The nanobody in this case covered a patch of β-strands and adjoining loops on a DUF5348 domain-containing protein from Bacillaceae, a surface where aromatic rings lay among charged side chains. All structures and all gains or losses in binding were computed, and none was checked by experiment.

Target: MKNSEGNFDDMPVGEIISYEHFLYLLDTGREIEFYFNNKEYFIGHHKEGRVLWQKQIQLSDYYNGDNRILLDTFKIESVTLRELINKEHLKISTVF

Starting nanobody: QVQLVESGGGLVQPGGSLRLSCVASGFTLGDHSMNWFRQAPGKEREFVAGVRKKDGSVYYADSVKGRFTVSRDDAKNTVYLQMNSLKPEDTGVYYCKRAAGGDPGSLWGQGTQVTVSS

Folding the sequences together gives this model.
Amino acid sequence: MKNSEGNFDDMPVGEIISYEHFLYLLDTGREIEFYFNNKEYFIGHHKEGRVLWQKQIQLSDYYNGDNRILLDTFKIESVTLRELINKEHLKISTVF
Amino acid sequence: QVQLVESGGGLVQPGGSLRLSCVASGFTLGDHSMNWFRQAPGKEREFVAGVRKKDGSVYYADSVKGRFTVSRDDAKNTVYLQMNSLKPEDTGVYYCKRAAGGDPGSLWGQGTQVTVSS
Repeated sequence: MKNSEGNFDDMPVGEIISYEHFLYLLDTGREIEFYFNNKEYFIGHHKEGRVLWQKQIQLSDYYNGDNRILLDTFKIESVTLRELINKEHLKISTVF
Repeated sequence: QVQLVESGGGLVQPGGSLRLSCVASGFTLGDHSMNWFRQAPGKEREFVAGVRKKDGSVYYADSVKGRFTVSRDDAKNTVYLQMNSLKPEDTGVYYCKRAAGGDPGSLWGQGTQVTVSS
């Protein structure tokens, strides 16, 4: 999927990306590392579903459904990922 | 002990070829998504190429498409980067990286130097 802001298949290392771009990455099966407040987080894609990690600390339950709901459910410091993305607080580290 | 070790770098003339290896120890490489990055002096690390654990699909930065090929040999627990038609702008230290996960977090190799100059 392409939009007017560029090719979502590009590697957005070091970038702040839109909610739609973040959702595209999840919907196409990608695993995402990102920074928030100088800490690195990871949305993994395992057999059990998706899960949010900070290093080896599990921050969410495994979730195997709609990624829009995932972004409304997974939280860092009691704030949803959707809100953090929309406030431009997440910077992409790498995408797998 | 969990580690990644890159090798195969060197000095090569423009138009030449090199094959980099990244050998994994202490874990099964095929269970993880793997990326190659590079860093030129004075620049930030940049993505080069990768292979996904989920379906084995490969993808490349635009600057290397058609010239570089990433591959994986599960029997040798190794990921390779074949670099052809090398240009001076490909000069840098090349690193392989394992995706973070529920196991220990993301893992970087120590890097291997590639220098392309006449």

Numbering runs sequentially along each chain and follows no antibody scheme. At the outset, the binder's Ser33, Asn35, Arg52, Lys97 and Ala99 surrounded the target's terminal Phe96, while its Lys53 and Lys97 formed salt bridges with target Glu31 and Glu33. Each step applied swaps to the reference, the best nanobody so far, and was judged against it.

The first step combined Ser33→Thr, Lys54→Asn, Lys97→Thr and Ala100→Leu, and the variant was far less likely to bind, by the model. No reliable pose emerged. In CDR1, Ser33 had hydrogen-bonded to target Glu31, and in CDR3, threonine could not reproduce Lys97's salt bridge, but the blame could not be apportioned.

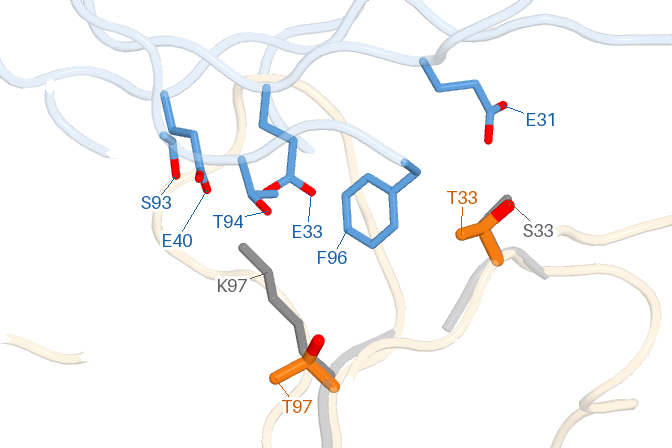
Lys97→Thr and Ser33→Thr on the reference pose near target Glu31, Glu33 and Phe96, with old side chains gray, new ones orange and target residues blue. These views use one predicted model apiece and draw its polar contacts as dashes; only those that persist from model to model count as bonds in the text.

Tyr59→Val with Gly101→Lys was far inferior by the score and could not be placed with confidence. Tyr59, in CDR2, had rested against target Arg30, which valine might not reach. Lysine at 101 may also have brought unwelcome charge near target Lys55.

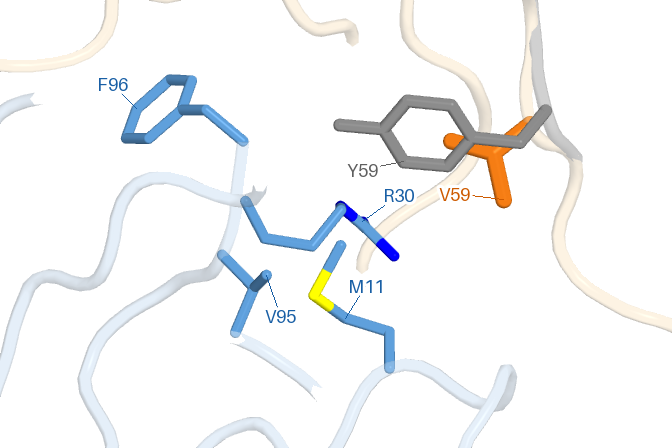
Tyr59→Val on the reference pose, beside target Arg30 and Phe96.

Gly30→Ser, Lys54→Ser, Val58→Thr and Asp103→Ser left the score about level, and the reference stayed. Positions 30 and 58 made no lasting contact, and 103 only grazed target Gln56. Ser54 gave up the lysine's packing on target His45, which therefore seemed dispensable. Elsewhere, the binder's Arg52 gained a hydrogen bond and its Asn35 lost one.

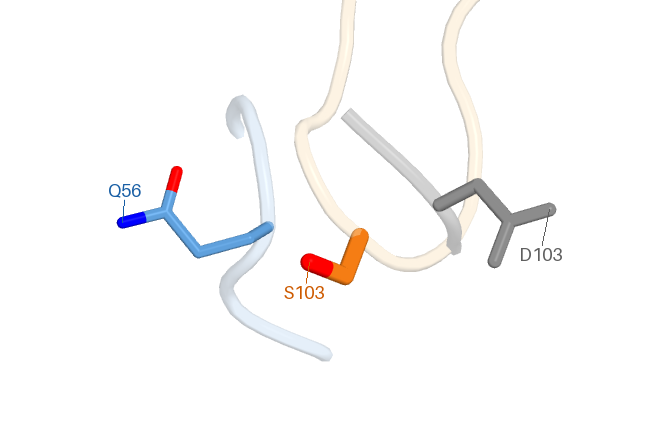
Asp103→Ser beside target Gln56.

With Lys53→Tyr and Ala99→Met, the model made binding much less likely and found no dependable pose. The first swap removed the bridge to target Glu31. The second put a long side chain where alanine had fitted against target Phe42 and Phe96, possibly crowding the rings.

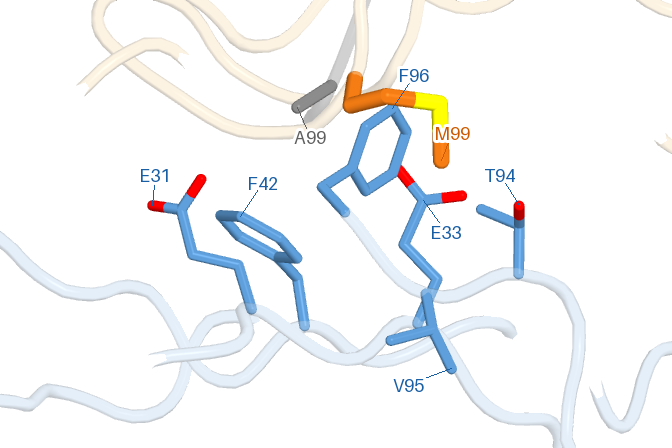
Ala99→Met on the reference pose, near target Phe42 and Phe96.

Next came Lys54→Asp, Ala99→Val, Gly101→Asn and Gly102→Asn, a set far inferior by the score. Its placement was uncertain. Branched valine may have been too wide for alanine's niche, and replacing two glycines may have restricted CDR3 beside target Trp53.

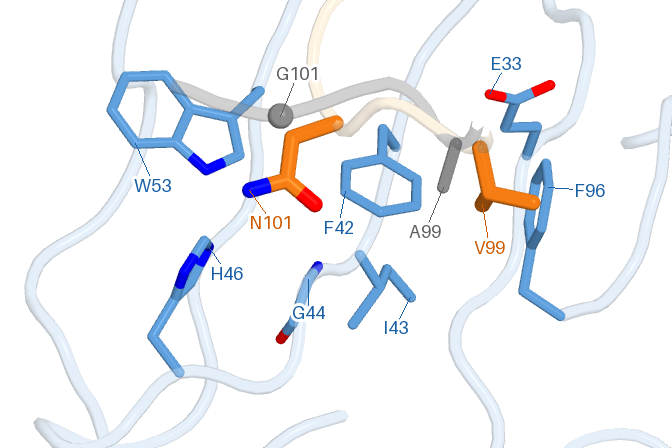
Ala99→Val and Gly101→Asn on the reference pose, near target Phe42, Trp53 and Phe96.

A variant carrying Lys97→Ser, Arg98→His, Gly101→Thr and Gly102→Asp was also far less likely to bind, by the model, and lacked a trustworthy pose. Of the four original residues, only Lys97 had been firmly engaged, its charge paired with target Glu33 and its chain lying on target Thr94 and Phe96. Serine's inability to do both was a plausible cause.

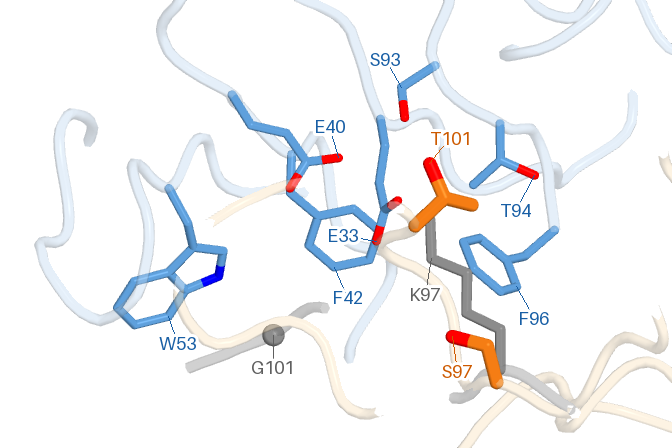
Lys97→Ser and Gly101→Thr on the reference pose, near target Glu33, Phe42 and Phe96.

Ser33→Asp and Lys54→Asp together were inferior by the score. No convincing complex was modelled, but a carboxylate in place of the hydroxyl that had bonded to target Glu31 would be expected to repel that residue.

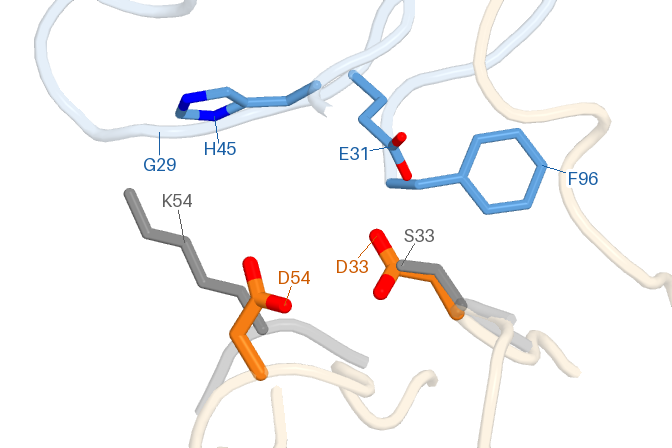
Ser33→Asp and Lys54→Asp on the reference pose, near target Glu31 and His45.

Asn35→Pro with Ser106→Glu made binding less likely, by the model, and left the pose unresolved. Proline could not supply the hydrogen bond from Asn35 in CDR1 to the backbone of target Val95. Glutamate at 106 would have added negative charge near target Glu33 and Glu40.

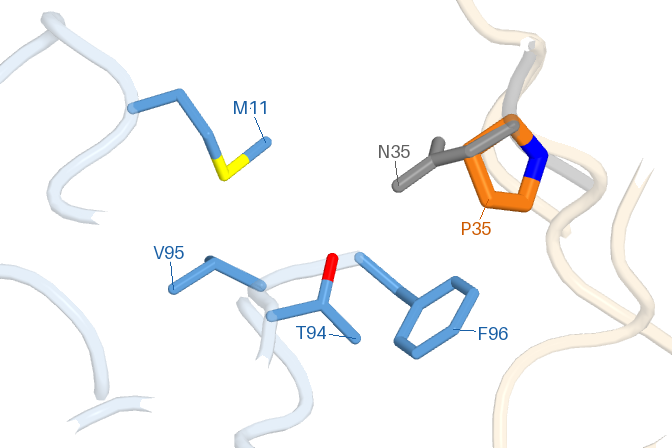
Asn35→Pro on the reference pose, beside target Val95 and Phe96.

The score judged His32→Tyr, Lys54→Tyr, Ala99→Gly and Asp103→Leu inferior as a group. Again the pose was doubtful. Glycine removed the methyl group that had touched target Phe42 and Phe96. Larger and smaller residues at 99 had now both fared poorly, though always alongside other swaps.

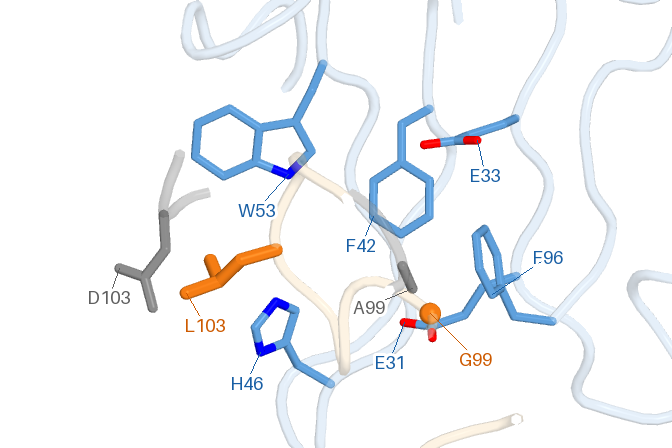
Ala99→Gly and Asp103→Leu, with target Phe42, Trp53 and Phe96.

Ser33→His, Arg52→Trp, Lys97→Ser and Gly101→Pro gave a design much less likely to bind, by the model. It had no credible pose. Three of the binder's contacts with target Phe96 were altered at once, two by bulky rings, which may have spoiled the fit around it.

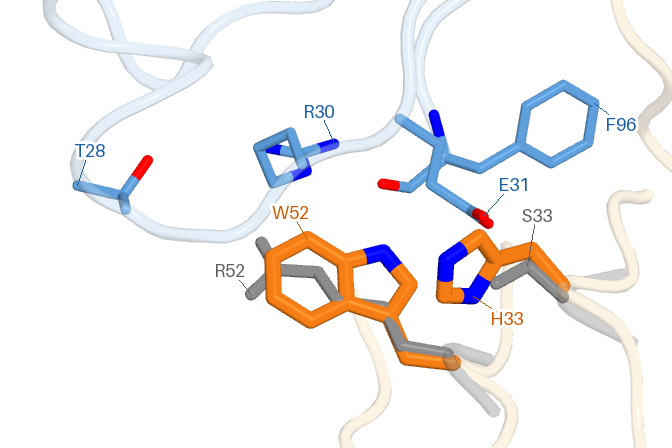
Arg52→Trp and Ser33→His on the reference pose, near target Arg30, Glu31 and Phe96.

The step comprising Met34→Val, Lys53→Tyr, Lys54→Ile and Gly101→Ser was far superior by the score, and all four swaps entered the reference. In CDR2, Ile54 packed on target His46 and Lys47, where lysine had met His45. An uncharged, hydrophobic side chain plausibly suited that partly basic loop better. Tyr53 only brushed the loop and gave up the bridge to target Glu31, which was evidently not essential.

Ser101 settled against target Phe42, while Val34, like the methionine, hardly touched the target. The binder's Arg52 gained a hydrogen bond to the backbone of target Phe96, although its Tyr59 and Lys97 each lost some packing. No swap could be credited alone, but Tyr53's presence here cast suspicion on Met99 in their earlier pairing.

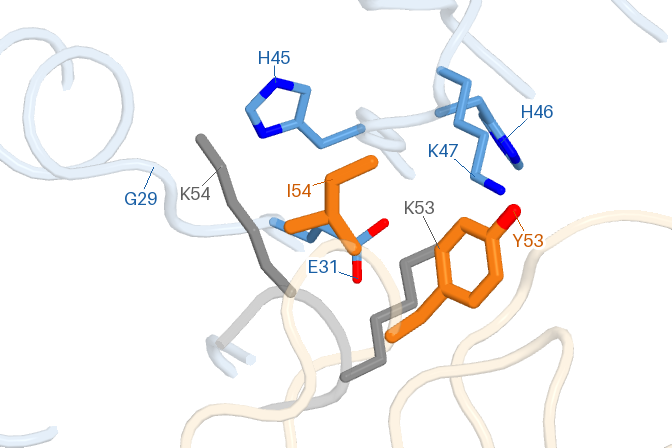
Lys53→Tyr and Lys54→Ile near target Glu31, His45, His46 and Lys47.

Against this new reference, Asn35→Ser, Tyr53→Phe, Gly105→Ala and Ser106→Asp were far inferior by the score. Ser35 still touched target Phe96 but lost the asparagine's hydrogen bonds to target Thr94 and the Val95 backbone. Ser106 had bonded to target Glu40, whereas aspartate faced like charges on both Glu33 and Glu40. Positions 53 and 105 had little contact to lose.

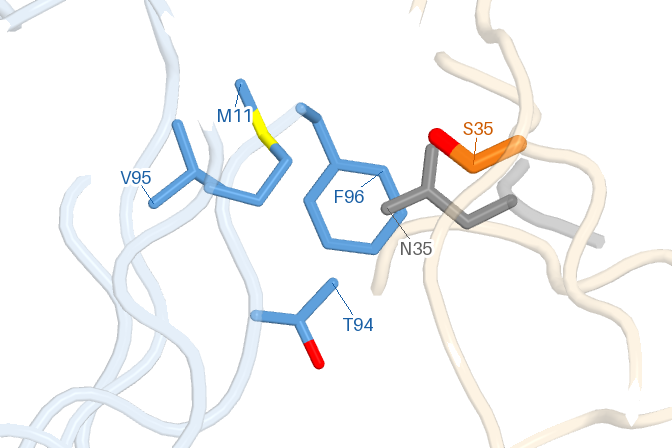
Asn35→Ser beside target Thr94, Val95 and Phe96.

Arg52→Ser with Ala100→Asp was far less likely to bind, by the model. Serine lost all of the arginine's packing on target Arg30 and Phe96, along with its hydrogen bond, contacts that may have outweighed the repulsion between the two arginines. Asp100 kept a main-chain hydrogen bond to target Glu33 but set its own negative charge close by.

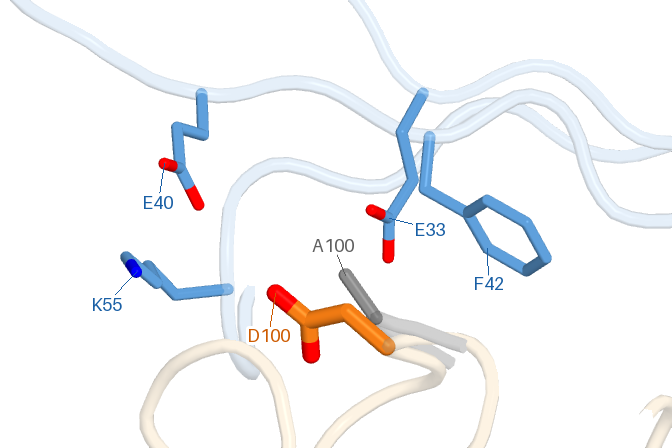
Ala100→Asp near target Glu33, Glu40, Phe42 and Lys55.

Ala100→Asn and Pro104→Gly made the nanobody more likely to bind, by the model, and both were carried forward. Alanine had packed on target Glu33 and Phe42. Asparagine gave up the Glu33 contacts, kept Phe42, reached target Trp53 and Lys55, and hydrogen-bonded to the Lys55 backbone. Gly104 made only glancing contact but may have freed CDR3 to adjust. The binder's Lys97 regained target Phe96, while its Ser101 and Asp103 lost packing.

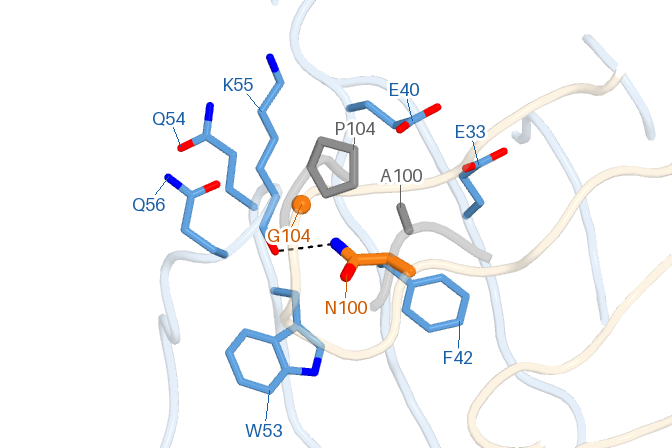
Ala100→Asn and Pro104→Gly near target Phe42, Trp53, Lys55 and Gln56.

His32→Tyr with Gly102→Pro was far inferior by the score. Position 32 stayed clear of the target, and proline added packing on target Trp53. However, the binder's Asn100 no longer packed on target Lys55, and its Ser106 lost hydrogen bonds to target Glu33 and Glu40, suggesting that the stiffer loop sat differently.

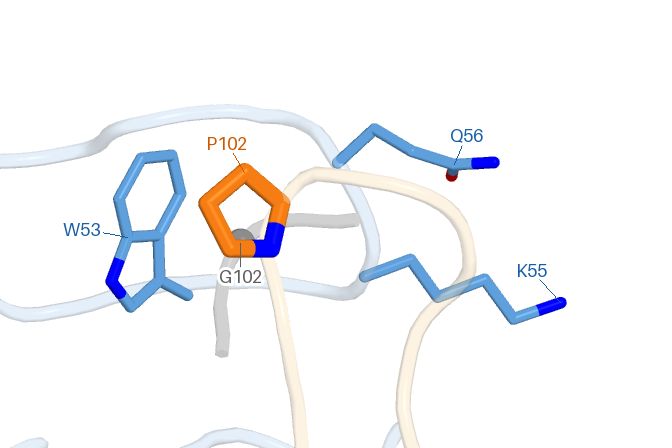
Gly102→Pro near target Trp53, Lys55 and Gln56.

By the model, Arg98→Met, Asn100→Trp, Gly102→Met and Gly104→Leu left the binder far less likely to bind. Trp100 kept the asparagine's partners and added a main-chain bond to target Glu33, and Met102 engaged target Trp53 and Gln56. Positions 98 and 104 contributed little contact. The gains did not explain the result, but Ser106's two hydrogen bonds had again vanished.

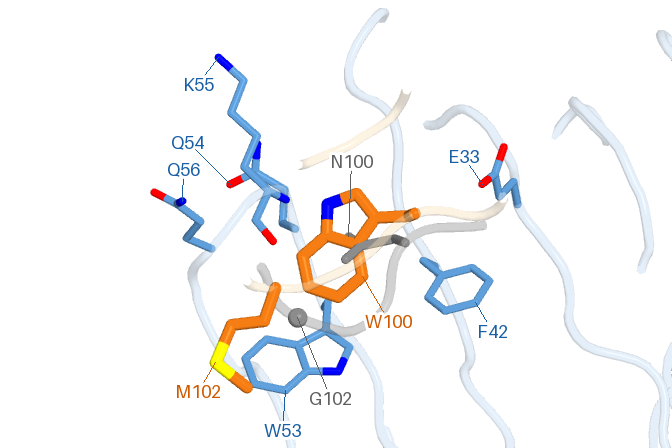
Asn100→Trp and Gly102→Met near target Phe42, Trp53, Lys55 and Gln56.

Asn35→Leu, Gly102→Ala, Gly104→Tyr and Ser106→Leu produced a design far inferior by the score. Both leucines replaced hydrogen-bonding side chains, forfeiting bonds to the backbone of target Val95 and to target Glu33 and Glu40. Ala102's new packing on target Trp53 apparently could not compensate, and Tyr104 merely skimmed target Gln56.

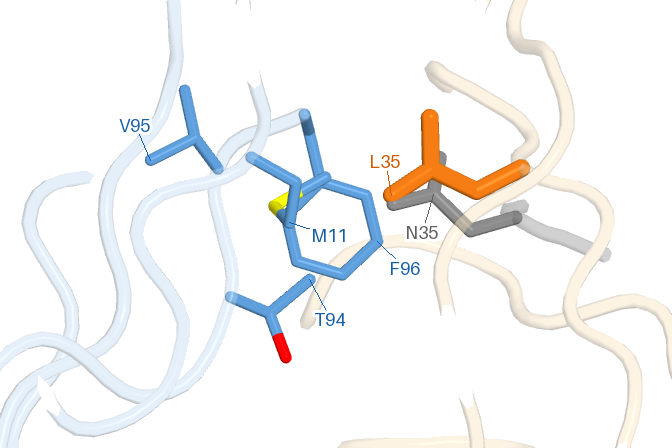
Asn35→Leu beside target Thr94, Val95 and Phe96.

Asn35→Met with Gly104→Glu was much less likely to bind, by the model. Methionine packed on target Thr94 and Phe96 but lost the bond to the Val95 backbone, and Glu104 scarcely met the target. The binder's Ser33 lost its hold on target Glu31 and Phe96, and its Lys97 also left Phe96, as though the longer side chain had displaced its neighbors.

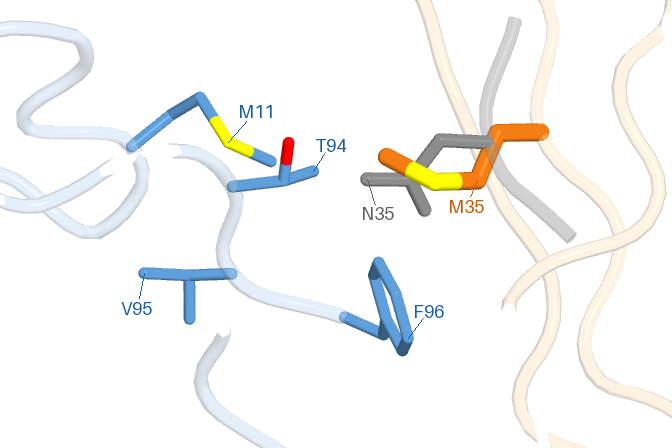
Asn35→Met beside target Thr94, Val95 and Phe96.

The best design overall thus carried Met34→Val, Lys53→Tyr, Lys54→Ile, Ala100→Asn, Gly101→Ser and Pro104→Gly. It was far superior to the start by the score, with an interface predicted at moderate confidence.

Final nanobody: QVQLVESGGGLVQPGGSLRLSCVASGFTLGDHSVNWFRQAPGKEREFVAGVRYIDGSVYYADSVKGRFTVSRDDAKNTVYLQMNSLKPEDTGVYYCKRANSGDGGSLWGQGTQVTVSS

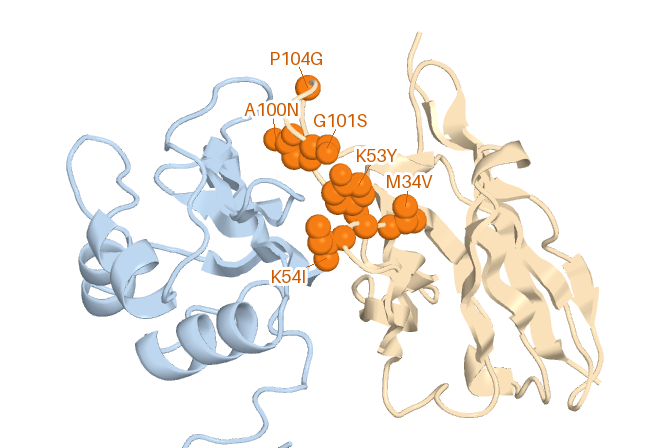
The final complex, with the target pale blue, the binder pale orange and side chains that differ from the start as orange spheres.

Although no swap was tested alone, the predictions favored a close fit around target Phe96: a small hydroxyl at binder position 33 for target Glu31, asparagine at 35 for the Val95 backbone, the long side chains of Arg52 and Tyr59, and alanine at 99. They favored lysine at 97 and serine at 106 facing target Glu33 and Glu40, isoleucine at 54 against target His46 and Lys47, and asparagine at 100 reaching target Phe42, Trp53 and Lys55. The binder's framework Phe37 and Phe47 packed on target Thr94 and Met11 but were never varied. The predictions disfavored acidic residues at 33, 100 and 106, nonpolar replacements at 35 and 106, and filling the glycine positions 102 and 104, where extra packing never made up for lost hydrogen bonds.